Side-chain swaps in a nanobody modelled against a Roizmanbacteria hydrolase-domain protein

The surface covered by the binder was a largely hydrophobic patch of strand, loop and helix, bordered by charged helical residues. It belonged to an AB hydrolase-1 domain-containing protein from Candidatus Roizmanbacteria, and the nanobody approached it mainly through CDR2 and CDR3. Nothing was measured experimentally, and all structures and binding effects are computational predictions.

Target sequence: MDIKFKEVNGVKIAYKDVGNGQPLFCLPPYPSSSTAFVPCIKYSIRRKAKIRFIALDLPGFGGYSSLPKDNFTLEEFIKTIEDFILSFKF

Starting nanobody: EVQLLESGGGLVQAGDSLRLSCAASGRTSSIYLMGWFRQAPGKEREFVAAIFWRTGRAYYADSVKGRFTISRDNAKNTVYLQMNSLKPEDTAIYYCAALVDFMVFSIWRALSYDYWGQGTQVTVSS

Backbone model:
């Protein structure tokens, strides 16, 4: 599965964007990564589901999403995830 | 568990404004998104607007952008839908919904929302 990147508020967010159809956001629980969703995504694609999975690595997790600075606050973390979600036009 | 109670519906004329309220109670700290949906007779529930509970960031259906505003009052655990420039096609039962389980979700799909109010009727006459 290809890894894609999107910059949001100076944060480089790694994500997977796989499938066609209704978009679903997949937010891995701390401390896991978007890789946790890969089995579900593969099953859905085999079943030819009309679902587009957008599975992100949270800022600073998953090995590919960055932290832009040393003092990244909880509020900045939450807002960045929301801005990532809102950056998609459906 | 979250309980939702809508209010503020009524009969208005085209061009009028109306403000809906949705009071949340119970485990409200678990809410991720609050949304408004509407359902006209014989149609499926349709997304109207959503707001991130913690930050107040909002998302709107194209059909209501510029006319409707979703907002929240943290002290009252209440979400509002200000509806301006109402049209007959806005006639529907308006439902408030809460999204708690945010591991896998869609902002605009009713199936992603875990708790629902009973609805409030909005009727816009021409």
């Amino acid at each position: 599965m290809d890894i894609k990147f999107k910059e949001v508020n100076g944060v480089k967010i790694a994500y997977k964007d796989v499938g066609n159809g209704q978009p679903l956001f997949c937010l891995p629980p701390y401390p896991s990564s978007s890789t946790a969703f890969v089995p579900c995504i593969k099953y859905s694609i085999r079943r030819k589901a009309k679902i587009r999975f957008i599975a992100l690595d949270l800022p600073g997790f998953g090995g590919y999403s960055s932290l832009p600075k040393d003092n990244f606050t909880l509020e900045e973390f939450i807002k960045t995830i929301e801005d990532f979600i809102l950056s998609f036009k459906f | 568990e979250v309980q939702l109670l809508e209010s503020g519906g009524g009969l208005v004329q085209a061009g009028d404004s109306l403000r809906l309220s949705c009071a949340a109670s119970g485990r409200t700290s678990s809410i991720y998104l609050m949304g408004w949906f509407r359902q006209a007779p014989g149609k499926e529930r349709e997304f109207v607007a959503a707001i991130f509970w913690r930050t107040g960031r909002a998302y709107y259906a194209d059909s209501v952008k510029g006319r409707f505003t979703i907002s929240r009052d943290n002290a009252k655990n209440t979400v509002y839908l200000q509806m301006n420039s109402l049209k007959p096609e806005d006639t529907a039962i308006y439902y408030c919904a809460a999204l708690v389980d945010f591991m896998v979700f869609s902002i605009w799909r009713a199936l992603s929302y875990d708790y629902w109010g009973q609805g409030t009727q909005v009727t816009v006459s021409s």

Residues are numbered sequentially along each chain, without an antibody numbering scheme. Every swap was made in the binder, and each variant was built on and compared with the template, the best design up to that point.

Variant 1. Y32T, F52T and M103A changed all three CDRs. Y32 had grazed target L27, I81, E82 and I85, and F52 had rested on E82, I85 and L86. M103 had covered target P29 and F37 and made a backbone hydrogen bond to L27. The set is best thought of as a large downgrade to predicted binding. No reliable pose emerged. Each swap removed nonpolar bulk, a plausible cause, although their effects could not be separated.

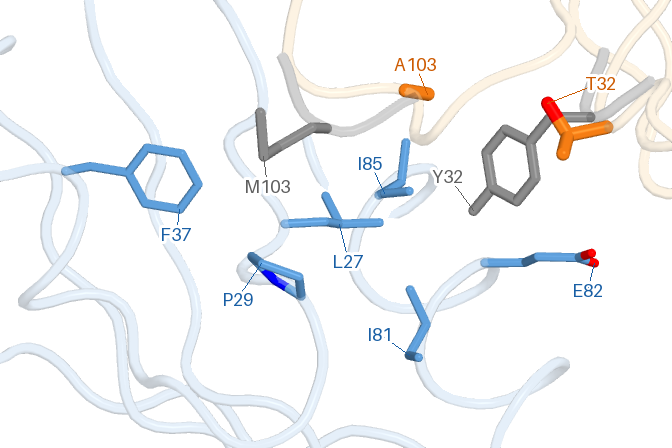
M103A and Y32T overlaid on the template's pose near target L27, P29, F37 and I85, with old side chains gray, new ones orange and target residues blue. Throughout, dashed lines are the polar contacts of just the one model drawn; some don't hold up in repeat predictions, and the text doesn't count them.

Variant 2. Y59L replaced a CDR2 tyrosine that lay against target L86. When it was introduced, the predicted verdict for binding was essentially no change, and the template stayed. Leucine still met L86, suggesting that the ring and hydroxyl were dispensable. Small shifts elsewhere, including a new salt bridge from binder R54 to target E75 and lost packing on target F37 and I85, apparently balanced out.

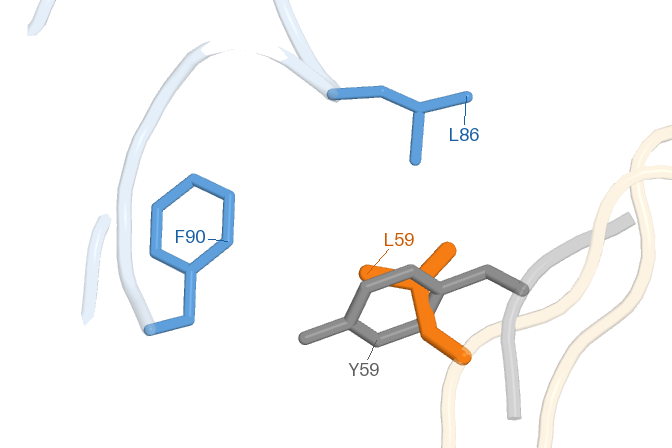
Y59L beside target L86 and F90.

Variant 3. F102L, M103I and F105V altered CDR3. F102 had only brushed target L27, M103 had covered P29 and F37, and F105 had lain on F25 and L27 with a backbone hydrogen bond to F25. In terms of predicted binding, the variant was far inferior to the template. It could not be placed with confidence. All the new residues were hydrophobic, so side-chain shape and reach probably mattered along this target strand.

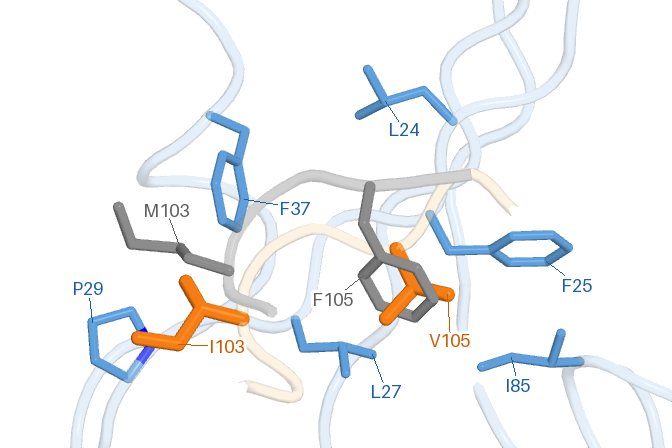
F105V and M103I with target F25, L27, P29 and F37.

Variant 4. R57K exchanged a CDR2 arginine that formed a salt bridge with target D83, leaned on L86 and sat near the like-charged K79. This conservative swap amounted to a large downgrade in modelled binding. Lysine kept the salt bridge but lay against K79 instead of L86. Positive charge alone thus seemed insufficient; arginine's longer, flat-ended side chain may have served both D83 and L86.

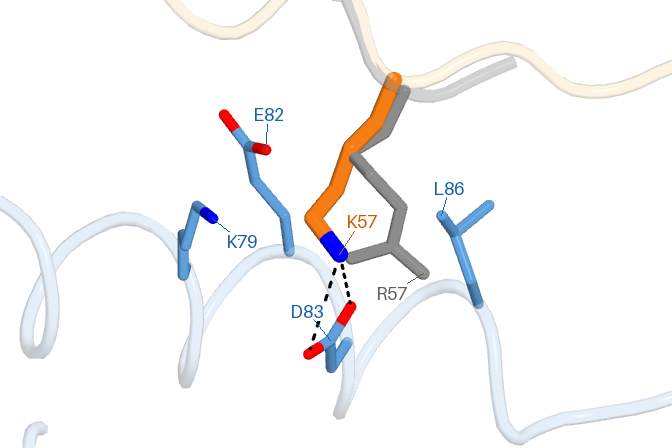
R57K among target K79, E82, D83 and L86.

Variant 5. F105Y, S106T and W108L fell in CDR3. F105 had covered target F25 and L27, S106 had skimmed P23 and L24, and W108 had contacted Q22, P23 and F90. With these introduced, the computed verdict was severe impairment. No dependable pose was obtained. A hydroxyl at 105 may have been unwelcome in nonpolar surroundings, but the other swaps could also have contributed.

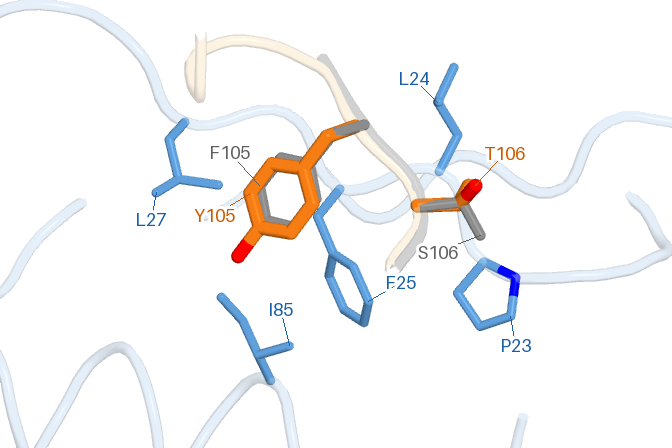
F105Y and S106T near target P23, L24, F25 and L27.

Variant 6. Y59E put an acid in place of the tyrosine on target L86. For binding the target, it was predicted to be superior, and the variant became the template. Glutamate made only glancing contact with L86 and K89, while binder S106 gained a hydrogen bond to target Q22 and W108 reached F25. Attraction to K89 was conceivable, but no salt bridge appeared, and the contacts did not clearly explain the gain.

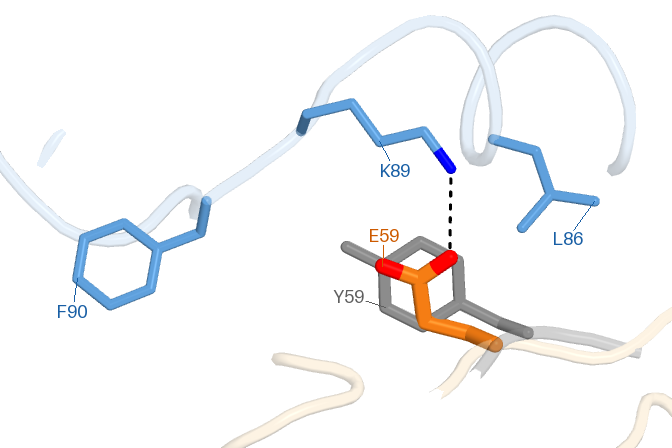
Y59E near target L86, K89 and F90.

Variant 7. R57T and F105K removed the arginine that paired with target D83 and the ring that covered target F25 and L27. The pair can be regarded as a large downgrade to expected binding. T57 hydrogen-bonded to K79 and E82, but the salt bridge was gone. K105 retained the backbone bond to F25 without the packing, and binder F52 and I107 lost target I85. The remaining hydrogen bonds apparently could not make up for these losses.

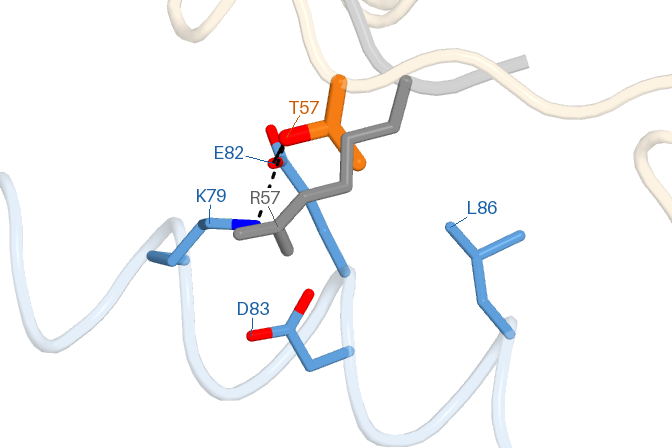
R57T with target K79, E82, D83 and L86.

Variant 8. Y32F and T55E changed the tyrosine at the edge of the interface and a threonine hydrogen-bonded to target E82. Once both were introduced, the predicted verdict was impairment. F32 settled on target E82 and I85. E55 formed a salt bridge with K79 and touched L86, but came close to the acidic E82 and D83. Binder R54 left target I78 and paired with E82. Charge repulsion and the lost threonine hydrogen bond may have outweighed the new salt bridges, though Y32F was not tested alone.

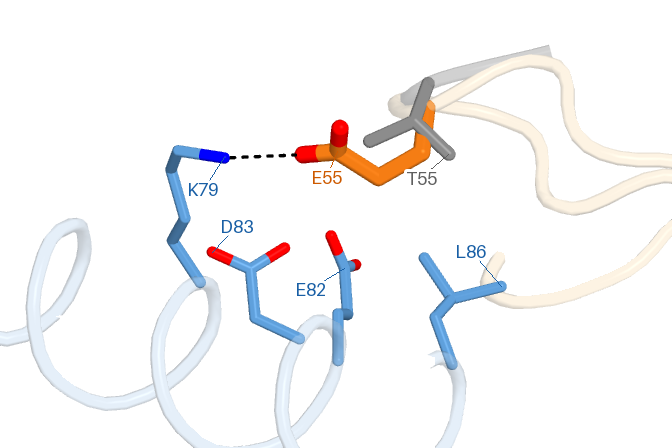
T55E near target K79, E82, D83 and L86, with the old binder overlaid on the new pose.

Variant 9. V104M, S106Y and I107M altered CDR3. V104 had sat against target L24, C26 and F37, S106 had hydrogen-bonded to Q22, and I107 had touched I85. In modelled binding the variant was superior to the template, and all three swaps were carried forward. M104 kept valine's partners and also reached target F53. Y106 spread across Q22, P23 and L24, and M107 moved onto L86. The larger side chains probably filled the hydrophobic surface more completely, although none could be credited individually.

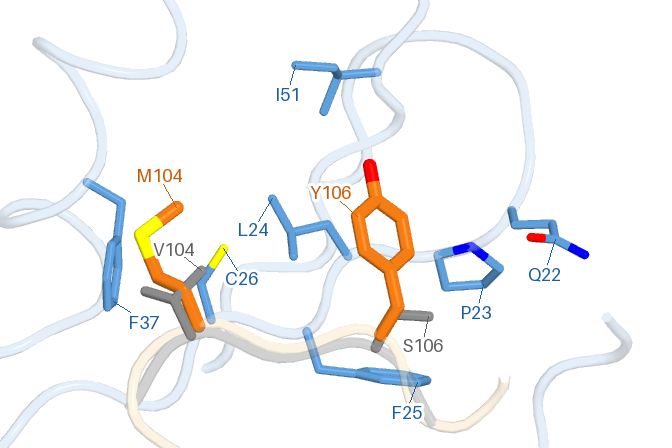
V104M and S106Y with target Q22, P23, L24, C26 and F37.

Variant 10. E59L and W108V replaced the glutamate, by then resting on target L86, and a tryptophan lying on target P23, F25 and F90. Together they counted as an upgrade to predicted binding and gave the next template. L59 covered L86 and F90, V108 met Q22 and F90, and binder M107 also reached F90. Leucine at 59 had earlier been no better than tyrosine, so the gain may have depended on the remodelled CDR3, with the smaller valine letting several side chains gather around F90.

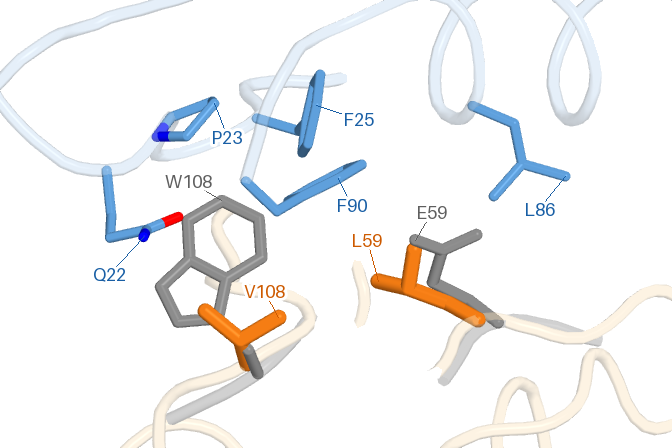
W108V and E59L near target Q22, F25, L86 and F90.

Variant 11. L59V and Y106L shrank the residue on target L86 and F90 and the one on target Q22, P23 and L24. Their introduction brought a computed verdict of severe impairment. V59 no longer reached L86, and L106 missed P23. Binder M107 also lost L86, and R109 lost Q22. Reduced coverage in both regions was the likely cause.

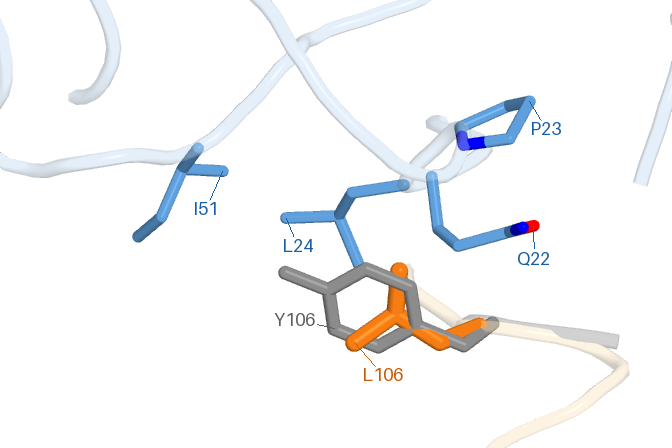
Y106L beside target Q22, P23, L24 and I51.

Variant 12. R57D reversed the charge of the residue that paired with target D83 and leaned on L86. In terms of expected binding, it left the nanobody far inferior to the template. No convincing pose was found. A short acid near E82 and D83 would presumably have been repelled, despite the neighbouring K79.

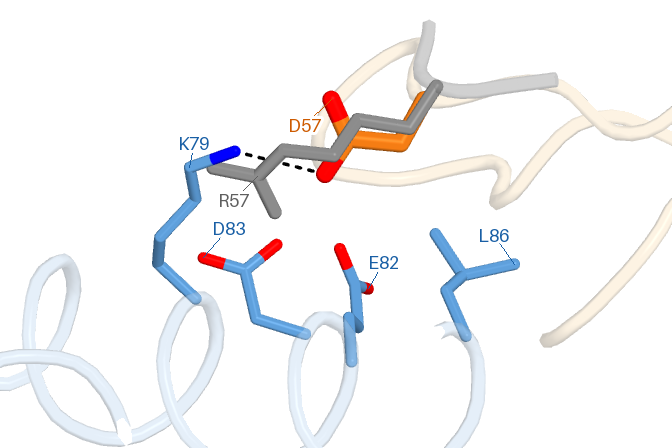
R57D among target K79, E82, D83 and L86.

Variant 13. F52E and R54N changed CDR2. F52 had covered target E82, I85 and L86, while R54 had paired with E75 and lain along I78. These are best viewed as a large downgrade to modelled binding. The complex could not be modelled reliably. Glutamate would have brought a like charge to E82 and removed nonpolar cover, and asparagine could not have formed the salt bridge; either might have been responsible.

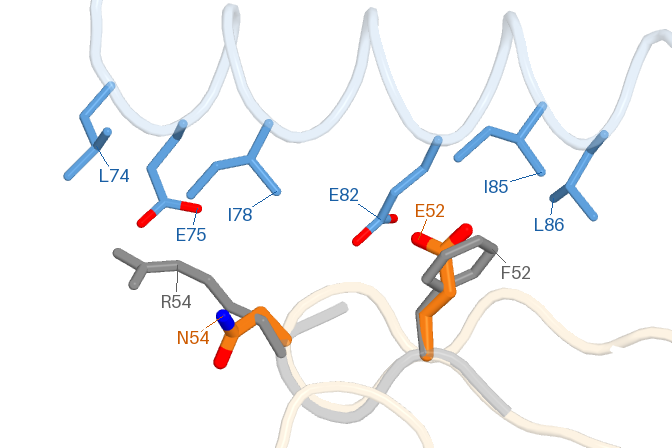
F52E and R54N overlaid on the template's pose near target E75, I78, E82, I85 and L86.

Variant 14. F52I alone replaced the ring on target E82, I85 and L86. When it was introduced, the predicted verdict was severe impairment. Again the pose was uncertain. Because isoleucine is also hydrophobic, this isolated swap suggested that the helix needed the breadth of an aromatic ring.

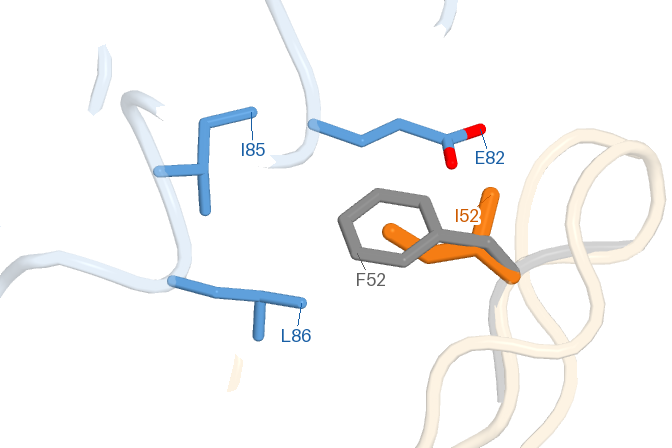
F52I overlaid on the template's pose beside target E82, I85 and L86.

Variant 15. F52I, R57T and M104I replaced the ring on the target helix, the partner of target D83, and the methionine on target L24, C26, F37 and F53. For computed binding, the combination was far inferior to the template. It had no trustworthy pose. F52I had been enough to cause this alone, so little could be learned about isoleucine at 104.

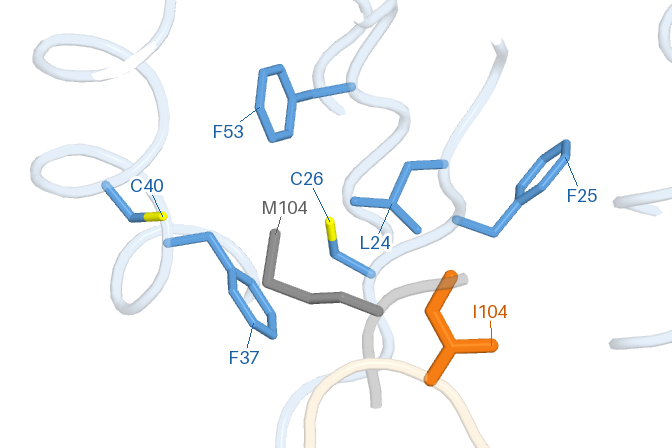
M104I with target L24, C26, F37, C40 and F53.

Variant 16. L59N placed an amide where leucine had covered target L86 and F90. It ranked as a large downgrade to predicted binding. No pose was assigned with confidence. Polarity alone was an unlikely explanation, since glutamate had done well here in an earlier template. Asparagine may have been too short to compensate for its polarity, or the site may have become more demanding after CDR3 changed.

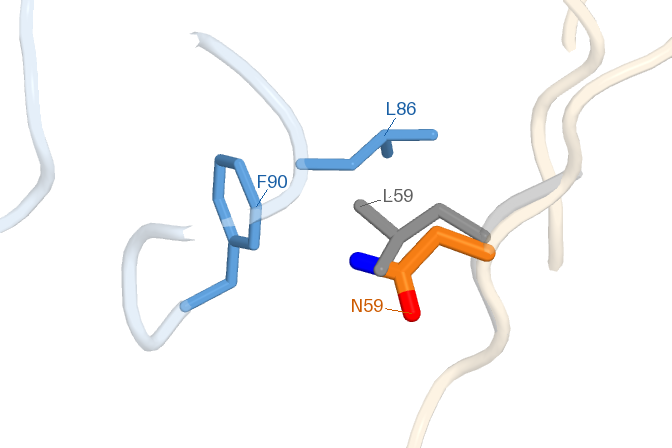
L59N overlaid on the template's pose near target L86 and F90.

Variant 17. M107I restored the starting residue where methionine touched target L86 and F90. With it introduced, the modelled verdict was essentially no change, and methionine was retained. Isoleucine kept F90 and traded L86 for F25 and I85. The position appeared to accept either shape, perhaps because several nonpolar partners lay within reach.

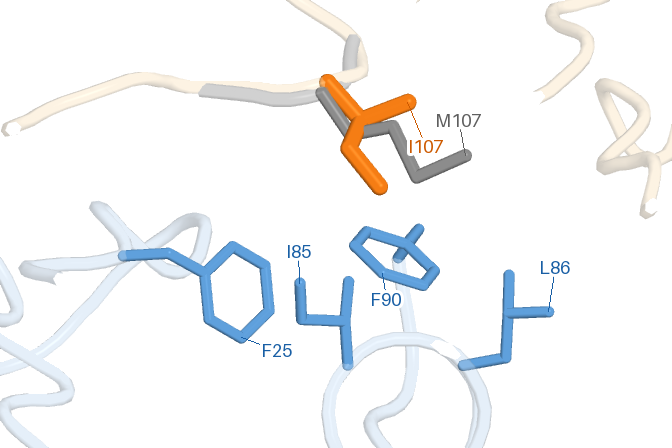
M107I among target F25, I85, L86 and F90.

Variant 18. M103D, F105Y and V108I altered CDR3. M103 had covered target P29 and F37, F105 had covered F25 and L27, and V108 had met Q22 and F90. In expected binding the variant was far inferior to the template. No reliable pose resulted. Burying aspartate against P29 and F37 was a likely penalty, and the added hydroxyl at 105 another, but neither was isolated.

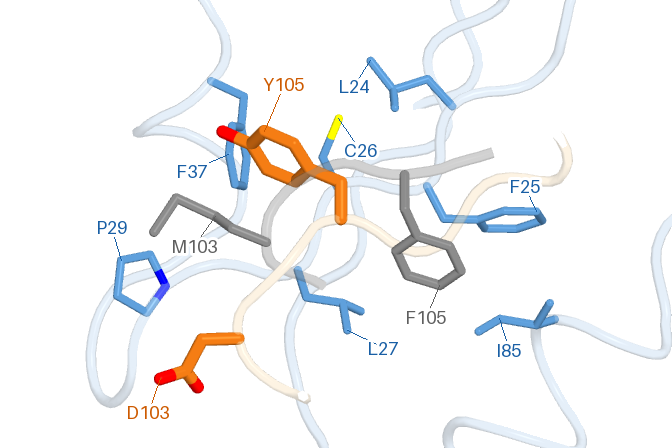
F105Y and M103D near target F25, L27, P29 and F37.

Variant 19. R109L replaced a CDR3 arginine that rested on target Q22. The swap is best read as a large downgrade to predicted binding. The binder could not be positioned confidently. So modest a contact did not explain the effect; arginine may have supported the loop's conformation or suited an exposed, polar edge.

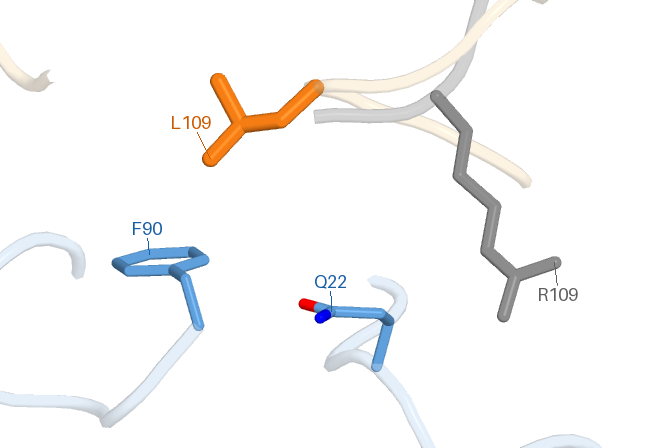
R109L overlaid on the template's pose near target Q22 and F90.

The best design overall was variant 10, which differed from the start by Y59L, V104M, S106Y, I107M and W108V. It was predicted to bind far better than the starting nanobody, and its interface was modelled with confidence.

Final nanobody: EVQLLESGGGLVQAGDSLRLSCAASGRTSSIYLMGWFRQAPGKEREFVAAIFWRTGRALYADSVKGRFTISRDNAKNTVYLQMNSLKPEDTAIYYCAALVDFMMFYMVRALSYDYWGQGTQVTVSS

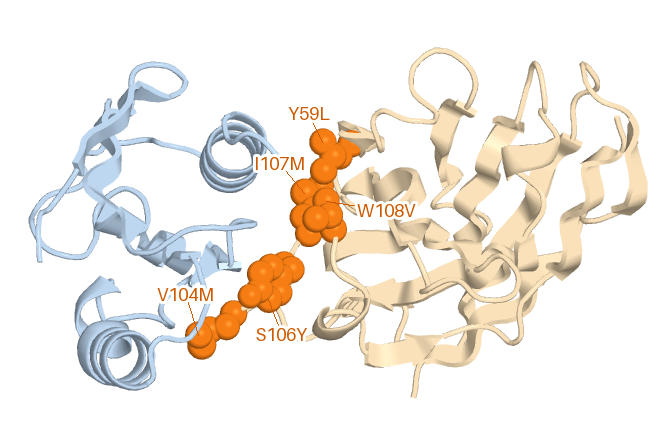
The whole final complex, with the target pale blue, the binder pale orange and side chains differing from the start as orange spheres.

On the target's strand side, the predictions favored a CDR3 with backbone hydrogen bonds from positions 103 and 105 to target L27 and F25, backed by well-fitted nonpolar side chains. These were methionine at 103 over P29 and F37, methionine at 104 reaching toward F53, phenylalanine at 105, and tyrosine at 106 across Q22 to L24, although the evidence came from combined swaps. Around target L86 and F90, they favored leucine at binder 59, methionine or isoleucine at 107 and a compact valine at 108, with arginine kept at 109 beside Q22.

Along the target helix, the predictions favored phenylalanine at binder 52 and arginine at 57, each supported by single swaps. The preferred design also kept R54 paired with target E75 and T55 hydrogen-bonded to E82. The predictions disfavored acids beside target E82 and D83, charged or polar groups at binder 103 and 105, and shortening the side chains at 52, 57, 59 or 103 to those tried in the poorer variants. Even F52I and R57K, which preserved hydrophobicity or charge, were predicted to weaken binding greatly.